# Tuning a minibinder against a gp53-like domain

The target, a gp53-like domain-containing protein from Enterobacterales: MGSFKSRLTMNGYMLLPGGLIIQWGRVPLDYSMEHGSYAVPGGSVHKYKGSSLFPIAFPTSLMCITSTSNDVPNTYISSVYPASTREFGWSYQSTQAYNPAGSGSNSFCWVAFGF

The starting minibinder, 94 residues long: SSMSFEELLEMARALAKFARKLSKAFDSESISKAMKIMEEYGRRAARGDLSREELREIIMELLQYLAQAFKEIMASAFSGNGDDDEFEDFFSDH

Co-folded model of the target and the binder:
């Protein structure tokens, strides 16, 4: 019966015993986040950067954060890094340019632990 | 950020509980690796054979494997559209 307090949505969190918190989410990308591109054989790589708020602030510390893409088979690189207990920074690179008519293709997922 | 040894032990216990909960619901190489680390940690703790720094390193390694396992769960919950209902159902109904 005993459930952890949580918000089980796409951008959500779960309180764990001992004050530990796991948080997660998805960052959908758009053109306003693109800050450059570079040529490669066969096309271009598009670069995006920004920051995102955690669903709730960590009271004390962000311990680790990591990311992955939820789109396949695009070539992509995602990176996330700590900024504060309230937000994290990120960057993303993809061979697929932003397409406002498309679905699901330019985004990444992230997971963070802290307390 | 100098956590005491006792605070690190409490965190390790919380991570162990979370790992066991995940292992009941999901079969993952990352969870298996986390469980092996917890077993070795338990033997070393029982012998009194852990420094605070070693316990911190063990916790950070556990976090990496558990974060990877959780990312795999999230990736499996997506259908390409990022449907919130599908993701919630995966955690709530499974």
């Amino acid at each position: 019966m005993g459930s952890f307090k949580s918000r089980l949505t796409m951008n959500g969190y779960m309180l764990l015993p001992g004050g530990l918190i796991i948080q997660w989410g998805r960052v959908p990308l758009d053109y306003s986040m693109e800050h450059g591109s570079y040529a490669v054989p066969g096309g271009s790589v598009h670069k995006y950067k920004g920051s995102s708020l955690f669903p709730i602030a960590f009271p004390t510390s962000l311990m680790c954060i990591t990311s992955t893409s939820n789109d396949v088979p695009n070539t992509y690189i995602s990176s996330v890094y700590p900024a504060s207990t309230r937000e994290f920074g990120w960057s993303y690179q993809s061979t697929q340019a932003y397409n406002p008519a498309g679905s699901g293709s330019n985004s990444f997922c992230w997971v963070a632990f802290g307390f | 950020s100098s956590m005491s040894f006792e605070e690190l032990l409490e965190m390790a216990r919380a991570l162990a509980k979370f790992a066991r909960k995940l292992s009941k619901a999901f079969d993952s190489e990352s969870i298996s690796k986390a469980m092996k680390i917890m077993e070795e940690y338990g033997r070393r703790a029982a012998r009194g054979d852990l420094s605070r720094e070693e316990l911190r390193e063990i916790i950070m390694e556990l976090l990496q494997y558990l974060a990877q396992a959780f990312k795999e769960i999230m990736a499996s919950a997506f259908s390409g559209n990022g449907d919130d209902d599908e993701f919630e159902d995966f955690f709530s109904d499974h």

The site is a largely hydrophobic surface of strands and neighboring loops. Binder helix 1 lies against target Pro17, Leu20 and Ile22, helix 3 runs across target Met63, Phe113, Val111 and Trp24, and helix 4 reaches target Leu8.

All structures and binding changes here are computed predictions, not experimental observations. Each mutant is built on the best design so far, the incumbent, and compared with it.

## Helix 3 and the loop beyond

With the starting design as the baseline, Asp83 to Ile keeps predicted affinity about level. The binder's loop aspartate has no stable partner, and isoleucine only grazes target Leu8 and Thr9, apparently too lightly to matter. Asp83 stays.

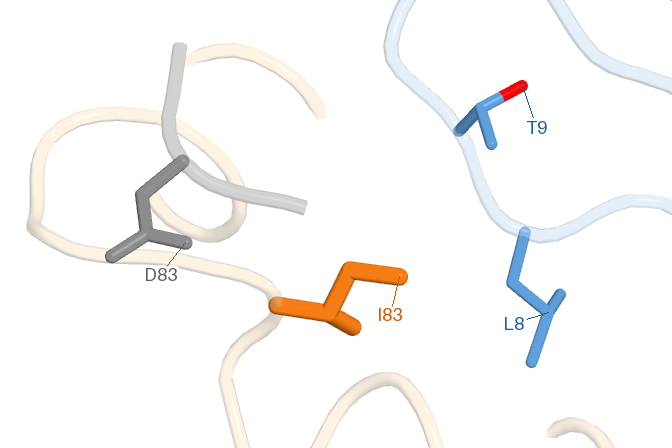
Asp83 (gray) to Ile (orange) near target Leu8 and Thr9 (blue), with the old binder laid onto the new pose. Each close-up shows one of several predicted models, with close polar atoms joined by dashes; a bond that most other predictions lack is treated as absent in the text.

The Ala67 to Pro mutant is predicted to bind less strongly. Alanine rests against target Phe113, while the mutant has no reliable modelled placement. Proline lacks the backbone hydrogen a helix needs, so it may distort helix 3.

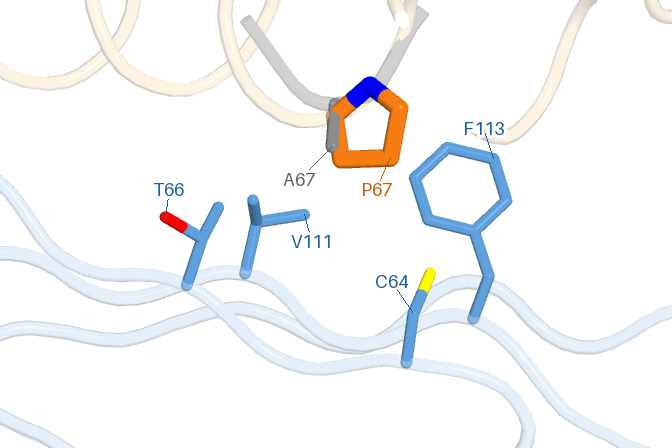
Ala67 to Pro beside target Cys64, Thr66, Val111 and Phe113.

The Leu63 to Ala mutant looks like a far better binder than the incumbent in the predictions. Leucine touches target Met63, Cys64 and Phe113. Alanine keeps only Phe113, while binder Gln64 picks up Cys64. Removing bulk may let helix 3 settle more comfortably against the strands. This mutant becomes the incumbent.

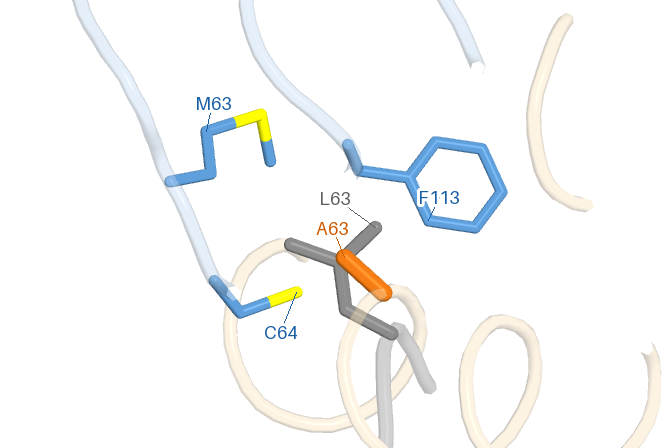
Leu63 to Ala beside target Met63, Cys64 and Phe113.

## Where helices 1 and 3 meet the strands

What Met11 to Leu does to predicted binding is weaken it sharply. In helix 1, methionine nestles against target Leu20, Met63 and Phe115, but the leucine mutant cannot be placed with confidence. Both residues are hydrophobic, so methionine's longer, unbranched shape may be what counts.

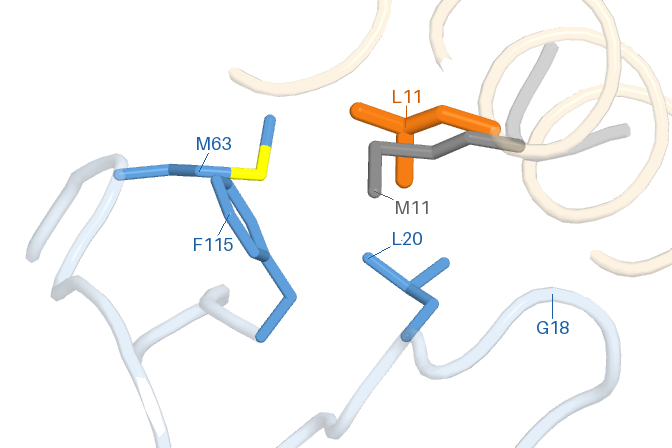
Met11 to Leu among target Gly18, Leu20, Met63 and Phe115.

Incorporating Met11 to Arg is expected to reduce affinity greatly. No dependable pose emerges. Arginine is long and flexible, but it would bring a charge into the greasy patch that methionine occupies, a likely penalty.

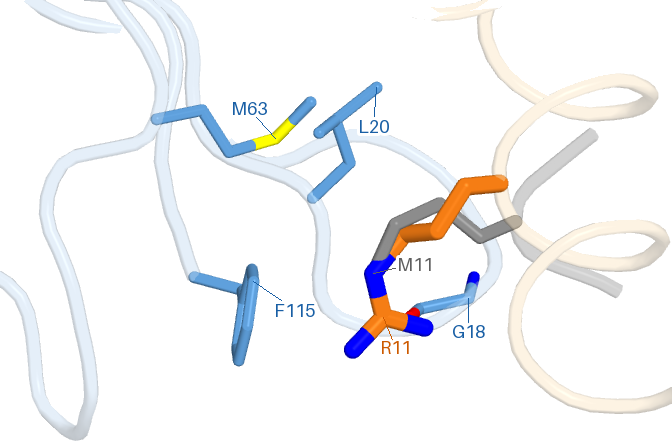
Met11 to Arg among target Gly18, Leu20, Met63 and Phe115.

With Phe18 to Tyr and Lys71 to Arg together, the modelled interaction is severely undermined. Tyrosine keeps target Ile22 and Phe113 but loses Leu16. Arginine, like lysine, hydrogen-bonds to target Thr66 and lies along Ser67, Thr68 and Val111, but it loses the hydrogen bond to the Ser67 backbone. This pair alone cannot show which mutation does the damage.

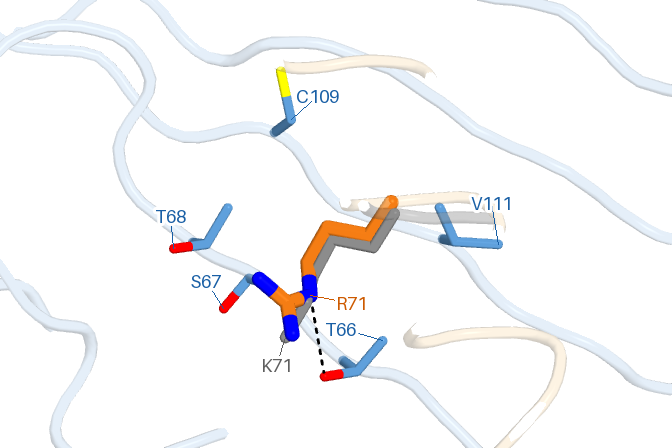
Lys71 to Arg beside target Thr66, Ser67, Thr68 and Val111.

Against the incumbent, Lys71 to Tyr with Ser79 to Phe lowers predicted affinity steeply. Binder Lys71 hydrogen-bonds to the target, whereas Ser79 sits in a loop without a lasting contact. The mutant's placement is uncertain, so contacts cannot apportion the loss between the new rings.

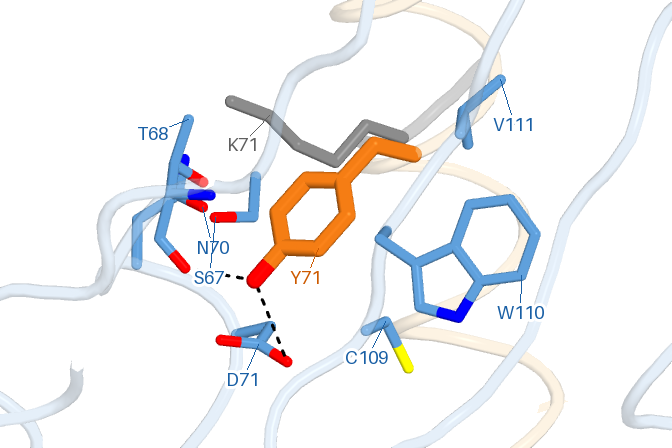
Lys71 to Tyr near target Ser67, Thr68, Trp110 and Val111.

The Met11 to Phe mutant is predicted to bind far less strongly. It too finds no convincing pose. A rigid ring presumably cannot follow methionine's path among target Leu20, Met63 and Phe115, again suggesting that hydrophobicity is not enough.

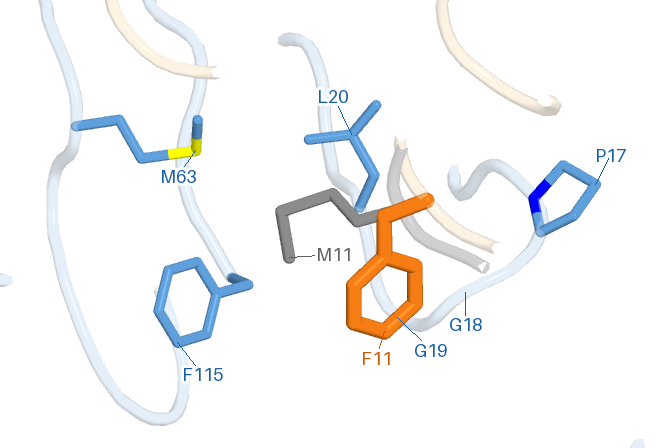
Met11 to Phe, laid onto the earlier design's pose, near target Leu20, Met63 and Phe115.

The Ala67 to Leu mutant, as modelled, looks like a much worse binder than the incumbent. Alanine touches target Val111 and Phe113, and leucine adds Cys64, Ile65 and Ala112. More contact need not mean a better fit: the larger side chain may prop helix 3 away from its preferred seat.

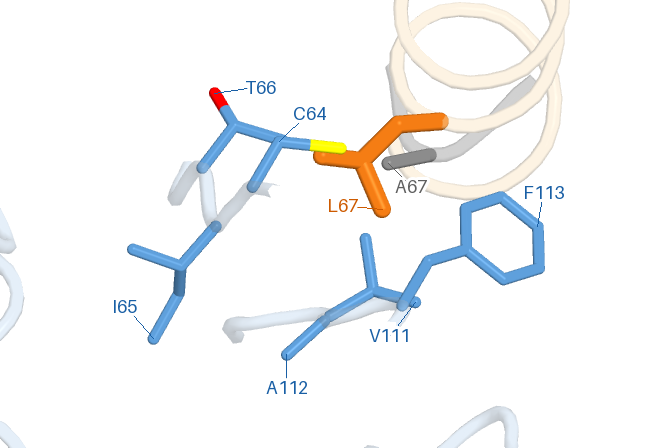
Ala67 to Leu against target Cys64, Ile65, Val111, Ala112 and Phe113.

What Ala67 to Pro does to predicted binding, now with Ala63 in the binder, is weaken it greatly. Alanine's fit against target Val111 and Phe113 gives way to an unresolved pose, again consistent with a disturbed helix.

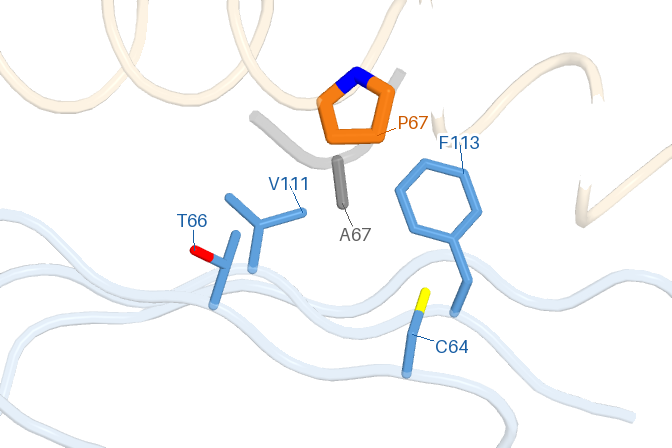
Ala67 to Pro near target Cys64, Thr66, Val111 and Phe113.

Incorporating Lys71 to Tyr alone is expected to cut affinity sharply. The complex cannot be modelled confidently, even with binder Ser79 intact, so tyrosine is enough to cause a large loss. Its ring may be too bulky for lysine's place beside target Thr66 and Val111. The incumbent still carries only Leu63 to Ala.

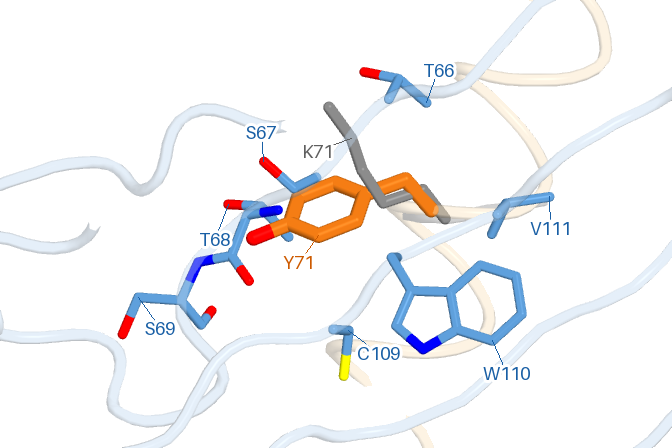
Lys71 to Tyr, laid onto the earlier design's pose, near target Thr66, Ser67, Thr68 and Val111.

## The binder's loops and helix 1

With Met3 to Pro and Ser79 to Asn, the computed interaction is reinforced. Proline keeps methionine's contact with target Phe115, and asparagine brushes target Arg26 where serine had no steady partner. Binder Met11 also loses touch with target Met63. Proline may stiffen the opening loop, but neither mutation can be credited separately. Both pass into the new incumbent.

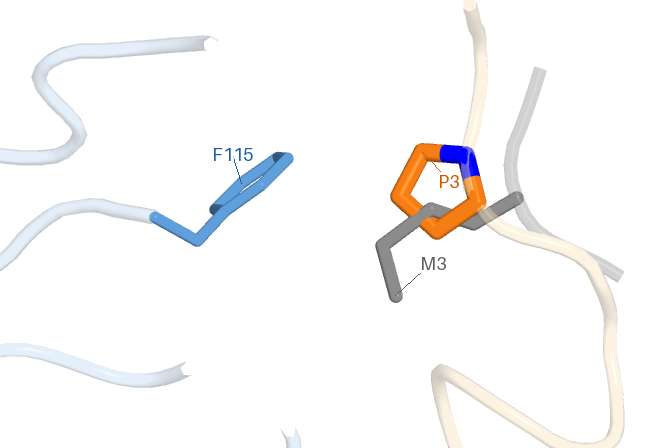
Met3 to Pro beside target Phe115.

Relative to this incumbent, Phe18 to Tyr keeps predicted affinity near baseline. The ring trades target Ile22 and Phe113 for Leu16, and the mutation is not kept. This tolerance points toward Arg71 as the problem in the earlier pairing, though the background has since changed.

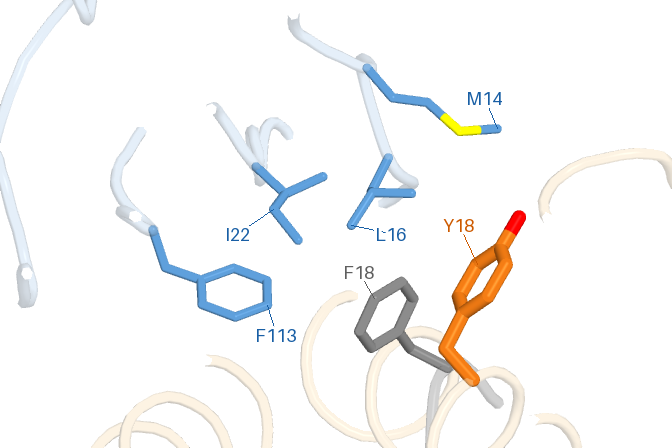
Phe18 to Tyr among target Met14, Leu16, Ile22 and Phe113.

The Leu15 to Phe mutant is predicted to bind much less strongly. Leucine sits against target Leu20 and Phe113. Phenylalanine keeps both and adds Met63, but its bulk may crowd an already well-filled space.

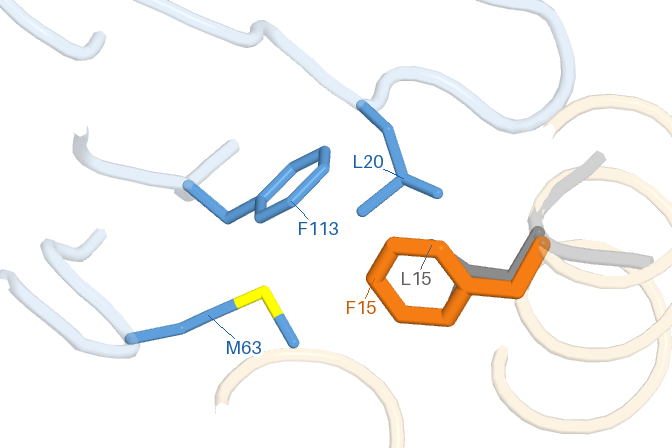
Leu15 to Phe against target Leu20, Met63 and Phe113.

The mutant combining Met11 to Gly and Ala14 to Glu looks far worse than the incumbent in predicted binding. Methionine covers target Gly18, Leu20 and Phe115, and alanine meets Pro17, but the mutant has no trustworthy pose. Glycine removes packing and can loosen a helix, while glutamate puts charge by a nonpolar ring. Either could be responsible.

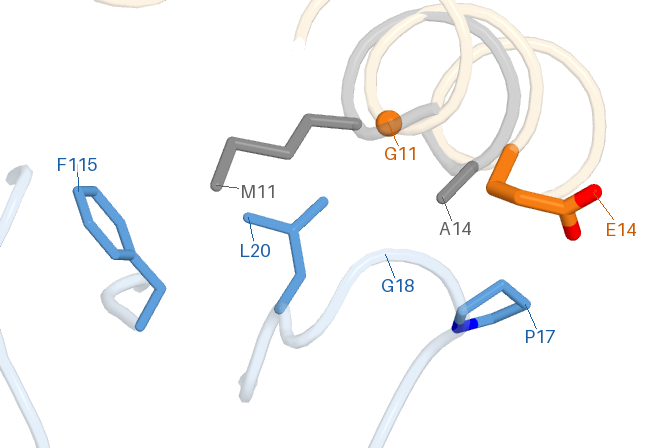
Met11 to Gly and Ala14 to Glu, laid onto the earlier design's pose, near target Pro17, Gly18, Leu20 and Phe115.

## Along the target strand from Val111 to Phe115

What Leu66 to Pro does to modelled binding is weaken it drastically. The binder's leucine leans on target Phe113, and with proline the placement becomes unreliable. As at binder position 67, a disrupted helix 3 is a plausible cause.

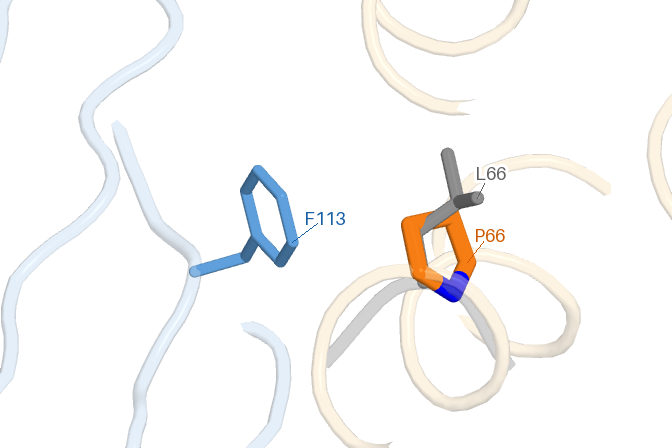
Leu66 to Pro beside target Phe113.

Incorporating Pro3 to Ala is expected to reduce affinity. Proline rests on target Phe115, as methionine did, whereas alanine makes no lasting contact. That lost packing, perhaps with a floppier loop, could explain the drop. Pro3 stays.

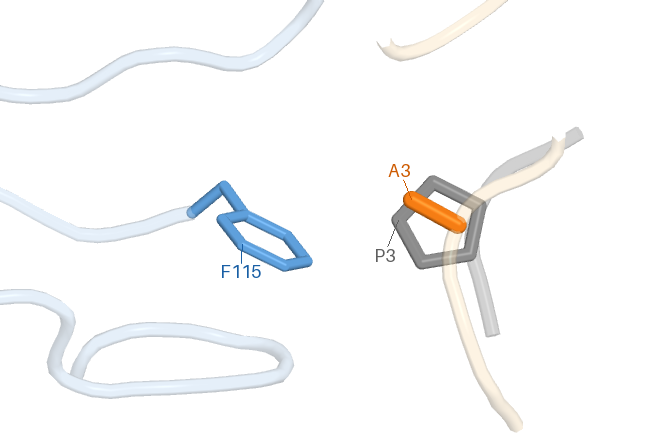
Pro3 to Ala beside target Phe115.

Due to Lys71 to Ala, the predicted interaction is reinforced. Alanine gives up lysine's hydrogen bonds to target Thr66 and Ser67 and its contact with Thr68, keeping only Val111. Binder Phe70 also loses target Ile22. These losses do not explain a gain. Possibly a small, helix-favoring residue fits more easily than lysine, arginine or tyrosine, and avoids the cost of partly burying a charge. The mutation is kept.

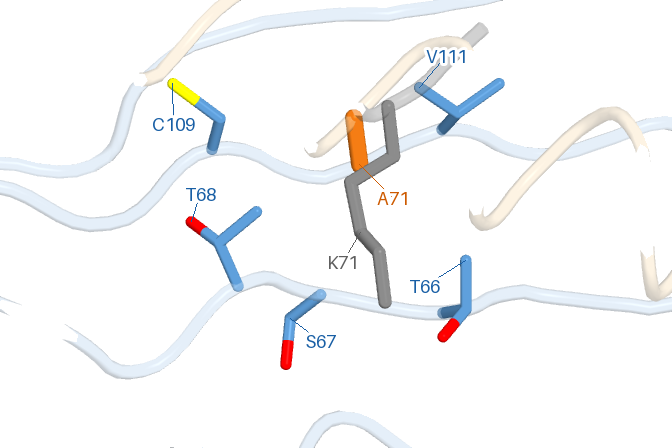
Lys71 to Ala beside target Thr66, Ser67, Thr68 and Val111.

## The whole interface

The best design overall carries Met3 to Pro, Leu63 to Ala, Lys71 to Ala and Ser79 to Asn. It has a confidently modelled interface and is predicted to bind far better than the start.

Its sequence: SSPSFEELLEMARALAKFARKLSKAFDSESISKAMKIMEEYGRRAARGDLSREELREIIMELAQYLAQAFAEIMASAFNGNGDDDEFEDFFSDH

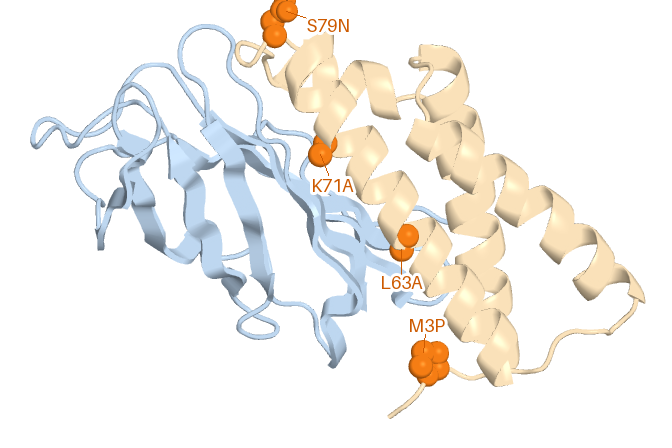
The final complex, with the target pale blue, the binder pale orange and side chains that differ from the start as orange spheres.

The predictions favor small side chains where helix 3 crosses target Val111 and Phe113, with alanine at binder positions 63, 67 and 71. Larger hydrophobic residues flank them: binder Leu66 on target Phe113, and binder Phe70 and Met74 on target Trp24. Binder Phe87 and Phe91 cover target Leu8 and Trp24, and binder Glu10 and Gln68 hydrogen-bond to the target's Gly18 backbone and Thr66 respectively, though no mutant tests those contacts.

Around target Leu20 and Phe115, the predictions favor a binder with flexible Met11, moderately sized Leu15 and a residue at position 3 that reaches the target, such as proline. Binder position 18 accepts phenylalanine or tyrosine. They disfavor proline within helix 3, extra bulk at 15, 67 or 71, and branched, aromatic or charged replacements for Met11. On this surface, a comfortable fit appears to matter more than added contacts.